A nanobody against the ferredoxin subunit of vanillate O-demethylase

How does one binder grip greasy side chains near the end of a chain while also accommodating a polar, acidic loop next door? That was the problem posed by this site on the vanillate O-demethylase ferredoxin subunit from Actinomycetes.

The target sequence: MSLFGEPFTAKCLKSQKTVEVEEGQSLLQALLDAGIDMDYSCEGGVCGTCVVPLVSGEVDHQDEFLMDDEHETHMTTCVSRGIGEIEIDV

The starting nanobody, numbered sequentially along its chain: QVQLVESGGGLVQPRGSLRLSCAASGFSSSFYTMSWYRQAPGKEREMVSTIRIILDRENYSDSVKGRFTISRDNAKNTVYLHMNSLKPEDTAVYYCNARSRYENPWGQGTQVTVSS

A model of the two together, with the target as the first chain:
Amino acid sequence: MSLFGEPFTAKCLKSQKTVEVEEGQSLLQALLDAGIDMDYSCEGGVCGTCVVPLVSGEVDHQDEFLMDDEHETHMTTCVSRGIGEIEIDV
Amino acid sequence: QVQLVESGGGLVQPRGSLRLSCAASGFSSSFYTMSWYRQAPGKEREMVSTIRIILDRENYSDSVKGRFTISRDNAKNTVYLHMNSLKPEDTAVYYCNARSRYENPWGQGTQVTVSS
């Protein structure tokens, strides 16, 4: 288990990019590094500006913004991480 | 159970340097923030430095800015505090802290003493 999180793969369906998120790298940073236009405001998972639609895959949800049922279709990119491979609509 | 173990403290002369380590083990989920705090006798615990993975952002208190550097080694599950140009007022017990949605553990602390 990695202290800041295991690597995972995010398939970005709208931009048609596959982003490899590295060990200890946030999904938000990986998306920005890949040139995907992302909104963000807070840096602690307490606002909704970094929320994206989750199309498929398993996520370790670490935010304090989304309700439990919203985690089925959305995730935050700032603090939450995919497990293995996920698909997101960005 | 989560353990944060600080090491690298000691007795050092003014203008000297030390490197503190915080090694983490026993966690079942990852963390998005690691911080160093310190507490001198008779004073409140204060933030020294923080590293957040969100945008790979590092933050420092004004009293240590330019002298201390926080860093991490993901392969070793370890965060460091590189302390340079040490002053007697840096004398304190230094604590490591980690933050996730699920838990906010603290280490036991390591003593740094800067002799005058």

Every structure here was predicted by computer, and every outcome was calculated from the modelled interface rather than measured. Each design was made from, and compared with, the best so far, called the baseline.

The first substitution, Phe27Leu, replaced a CDR1 ring that lay against the target's Met1, Ser2 and Leu3. The modelled interface improved, making this the baseline. Leucine kept Met1 and Leu3 but released Ser2, perhaps fitting better between those nonpolar side chains.

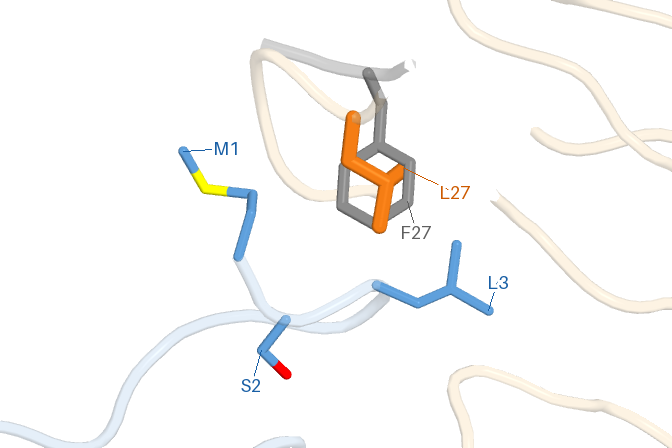
Phe27Leu beside target Met1, Ser2 and Leu3, with the old side chain gray, the new orange and target residues blue. In every panel, a dashed line is a polar contact in that particular model; the text goes by what most predictions agree on, which may be fewer bonds.

Thr33Ser/Arg52His changed a CDR1 threonine that grazed target Phe4 and a CDR2 arginine with no consistent partner in the baseline. The pair was predicted to be advantageous and was kept. Serine still grazed Phe4 and histidine brushed target Val79, contacts too faint to explain the gain.

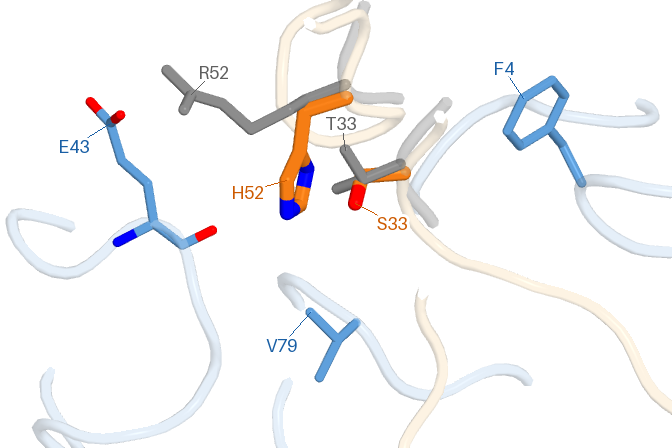
Thr33Ser/Arg52His with target Phe4, Glu43 and Val79.

Leu55Ile altered a CDR2 residue resting on target Gln29 and Tyr40. It scored below the baseline. Isoleucine exchanged Gln29 for target Leu28, and its branching near the backbone may have suited this loop less well.

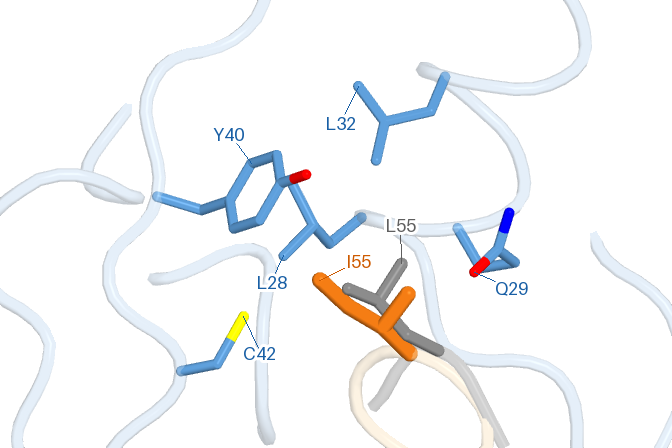
Leu55Ile with target Leu28, Gln29 and Tyr40.

Leu27Ile/Ser100Asp replaced the leucine against target Met1 and Leu3 and a CDR3 serine that skimmed target Gln62. The modelled interface deteriorated sharply. Isoleucine added target Ser2 and aspartate pressed against Gln62, while binder Ser30 switched its hydrogen bond from Gln62 to target Asp60, and binder Tyr102 lost both those partners. Added negative charge may have unsettled this acidic region.

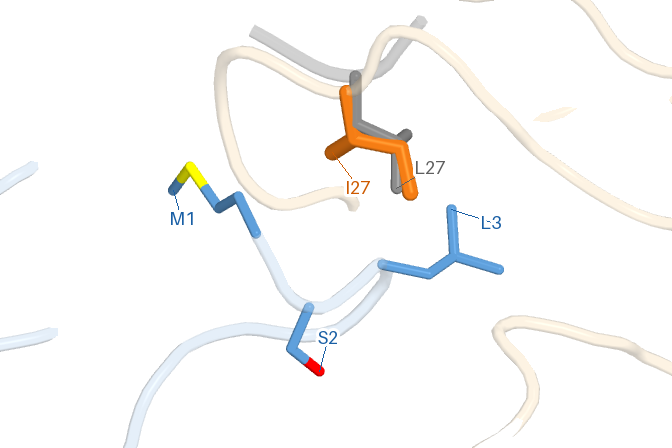
Leu27Ile with target Met1, Ser2 and Leu3.

Arg101Leu, in CDR3, removed an arginine that contacted target Gln62 and hydrogen-bonded to the backbone of target Asp63. This was predicted to diminish binding. Leucine held Gln62 and reached target Glu64 but lost the Asp63 bond, probably a poor trade on so polar a surface.

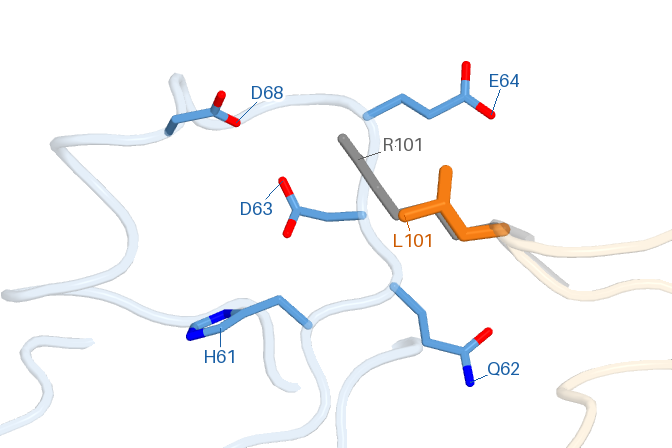
Arg101Leu with target Gln62, Asp63 and Glu64.

Ser29Arg/Ser100Leu enlarged two serines that lightly touched target Met1 and Gln62, respectively. The design scored far below the baseline. It could not be placed reliably on the target, so no contacts explained the drop.

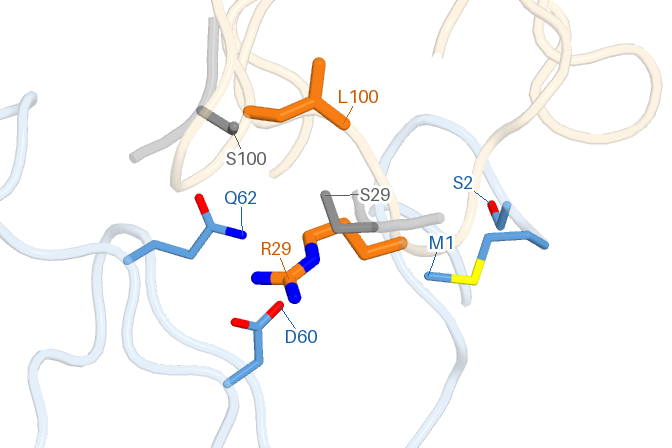
Ser29Arg/Ser100Leu laid onto the baseline pose, with target Met1 and Gln62.

Ser29Tyr/Phe31Tyr/Ile54Gly/Arg57Glu spanned CDR1 and CDR2. The serine had grazed target Met1, the phenylalanine had held target Leu3, the isoleucine had met target Leu28, Glu43 and Cys78, and the arginine had lacked a lasting partner. Predicted to bind better, this became the baseline. Glycine made a backbone hydrogen bond to target Ser26 and binder Leu55 gained Leu28, while the other substitutions changed contacts little. Less bulk may have let CDR2 settle, though no substitution could be credited alone.

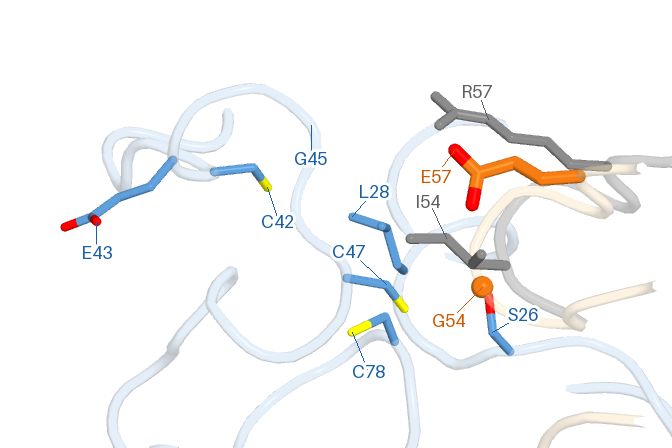
Ile54Gly/Arg57Glu with target Ser26, Leu28, Glu43 and Cys78.

Leu27Arg/Ile53Val/Ser100Ile/Arg101Ser involved all three loops. The leucine had touched target Met1 and Leu3, the isoleucine target Phe4 and Ser26, and both CDR3 residues target Gln62, with the arginine also salt-bridged to target Asp68. The combination was predicted to be severely damaging. No dependable pose emerged, possibly because several anchors changed at once.

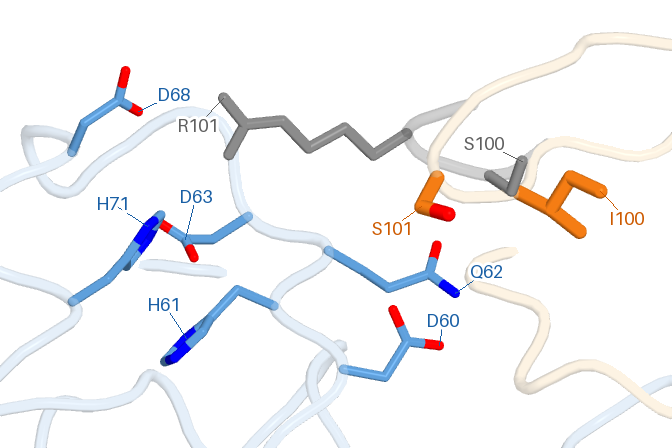
Ser100Ile/Arg101Ser laid onto the baseline pose, with target Gln62, Asp63 and Asp68.

Met34Val/Gly54Ser replaced a CDR1 methionine against target Leu3 and Phe4, and the glycine bonded to target Ser26. Together they were predicted to boost binding and were carried forward. Valine kept only Phe4, while serine preserved the backbone bond and added target Cys78. A small side chain plausibly filled space there without crowding, although valine may also have contributed.

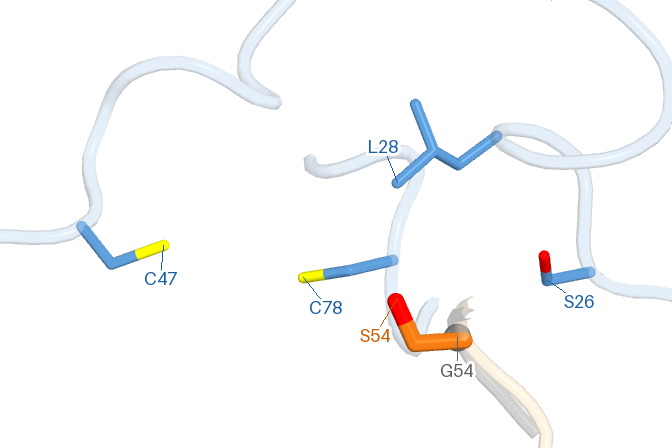
Gly54Ser with target Ser26 and Cys78.

Tyr29Ser/Tyr32Thr removed two CDR1 rings, the first brushing target Met1 and Ser2, the second lying on target Gln62 and Val79. The modelled interface deteriorated. Both replacements kept those partners, but binder Ser30, Ile53 and Tyr102 lost hydrogen bonds, suggesting that one ring or both had helped seat the loops.

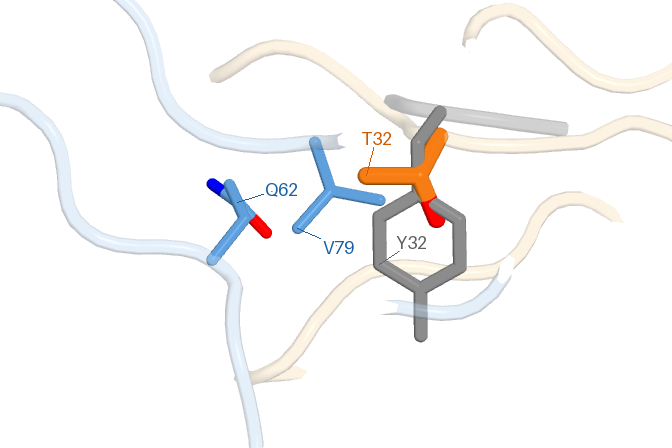
Tyr32Thr with target Gln62 and Val79.

Leu55Lys/Ser100Phe changed the leucine against the target's helical Leu28 and Gln29, and the serine beside target Gln62. This design was predicted to bind much worse. Lysine retained only Leu28, phenylalanine leaned on Gln62, and binder Ser30 and Tyr102 lost their hydrogen bonds to the acidic loop, perhaps through crowding.

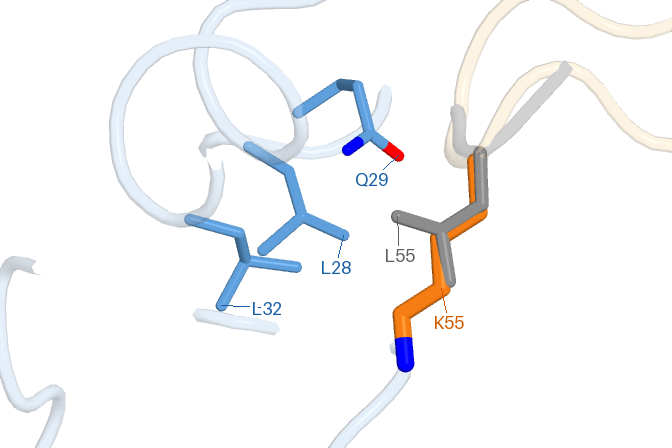
Leu55Lys with target Leu28, Gln29 and Leu32.

Tyr32Arg/Ser100Lys put positive charges in place of the ring on target Gln62 and Val79 and the serine near Gln62. It scored far below the baseline, and its placement was uncertain. Complementing the loop's negative charge was apparently not enough.

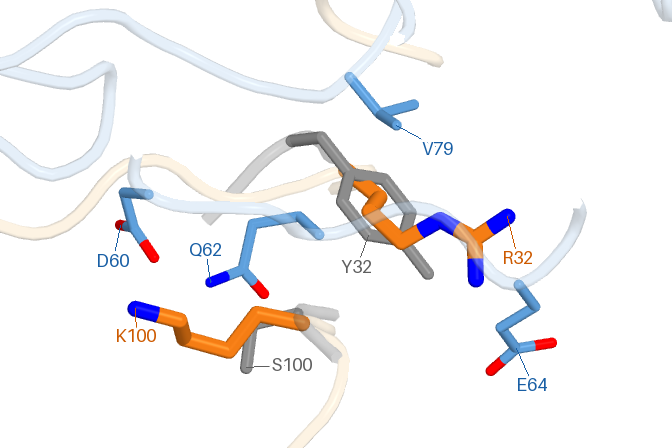
Tyr32Arg/Ser100Lys with target Asp60, Gln62, Glu64 and Val79.

Leu27Phe/Ser30Asp replaced the leucine on target Met1 and Leu3 and a serine whose backbone bonded to target Gln62. The pair was predicted to be damaging. Phenylalanine regained target Ser2, while aspartate kept the bond, touched target Gly5 and approached target Asp60. Charge repulsion and the reversal of an earlier gain could both have mattered.

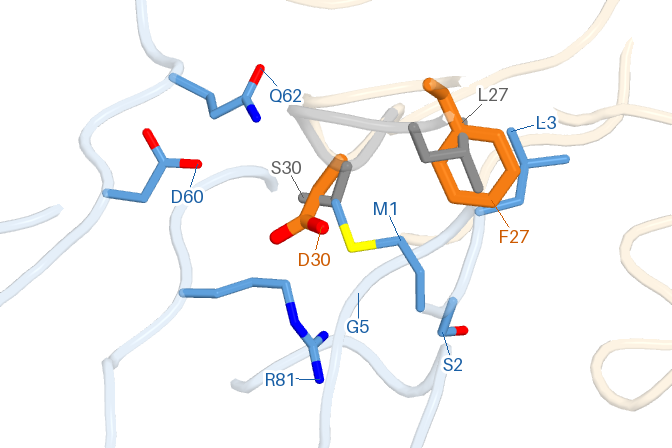
Leu27Phe/Ser30Asp with target Met1, Leu3, Asp60 and Gln62.

Tyr31Val shrank a residue that held target Leu3 through packing and a backbone-to-backbone hydrogen bond. It was predicted to be tolerated, scoring about level, so the baseline stood. Valine kept both interactions and added target Phe4, while binder Asn77 lost its bond to target Met1. The backbone seemed to matter more here than the ring.

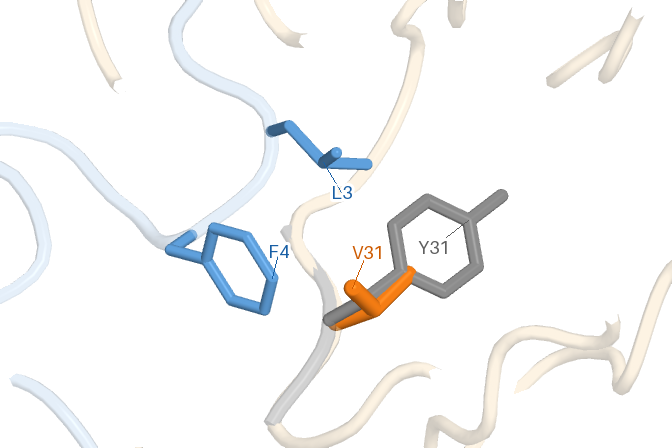
Tyr31Val with target Leu3 and Phe4.

Ser30Leu changed only the serine whose backbone bonded to target Gln62. The modelled interface deteriorated greatly. Leucine touched target Gly5, Asp60, Gln62 and Arg81, but the backbone bond vanished, as did binder Tyr102's hold on Asp60. Nonpolar bulk had probably displaced more valuable polar interactions.

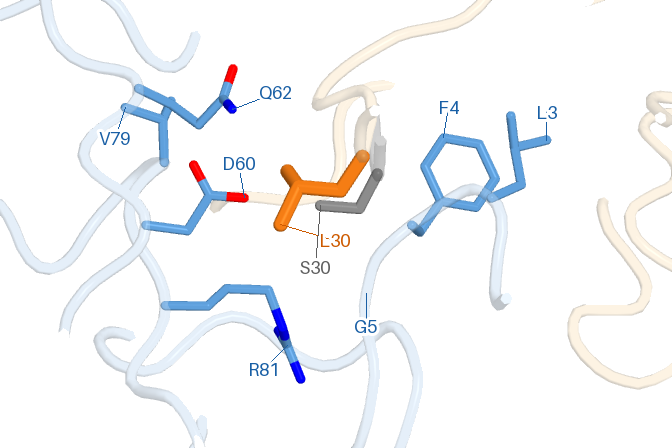
Ser30Leu with target Gly5, Asp60, Gln62 and Arg81.

Tyr31Phe/Tyr32Phe took the hydroxyls from the ring on target Leu3 and the ring on target Gln62 and Val79. Predicted binding was essentially unchanged, and the baseline stayed. Both rings kept their partners and binder Ser30 gained target Phe4, so the hydroxyls appeared dispensable.

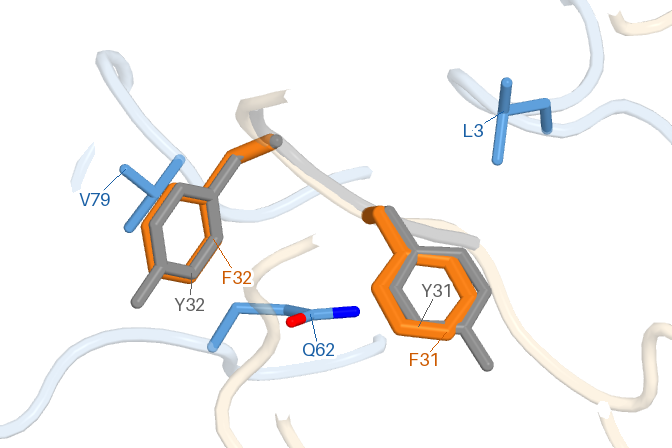
Tyr31Phe/Tyr32Phe with target Leu3, Gln62 and Val79.

The best design overall therefore carried Phe27Leu/Ser29Tyr/Phe31Tyr/Thr33Ser/Met34Val/Arg52His/Ile54Ser/Arg57Glu. It scored far above the start, with a confidently predicted interface.

Its sequence: QVQLVESGGGLVQPRGSLRLSCAASGLSYSYYSVSWYRQAPGKEREMVSTIHISLDEENYSDSVKGRFTISRDNAKNTVYLHMNSLKPEDTAVYYCNARSRYENPWGQGTQVTVSS

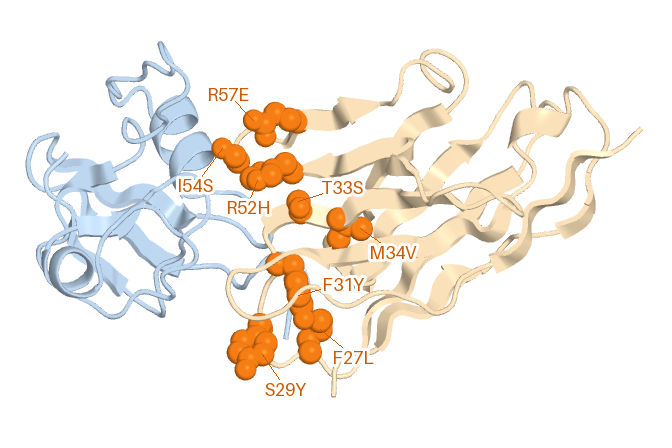
The final complex, with the target pale blue, the binder pale orange and side chains that differ from the start as orange spheres.

So what did this target want? Around its Leu3 and Phe4, the predictions favored a nonpolar cradle of binder Ala24, Leu27, Val34, Ile53 and Val79, edged by hydrogen bonds from framework Arg72, Asn74 and Asn77. Binder position 31 supplied a backbone bond and accepted tyrosine, phenylalanine or valine. In CDR2, the favored designs had a small residue at 54 and leucine at 55.

Facing the acidic loop, the predictions favored a binder with serine at 30 and 100, an aromatic ring at 32, arginine at 101 and Tyr102 bonded to target Asp60. They argued against bulk or negative charge at 30, isoleucine at 55 and leucine at 101. Every design that enlarged binder Ser100 scored far lower, though always alongside other substitutions, so even that lightly touching serine looked best left alone.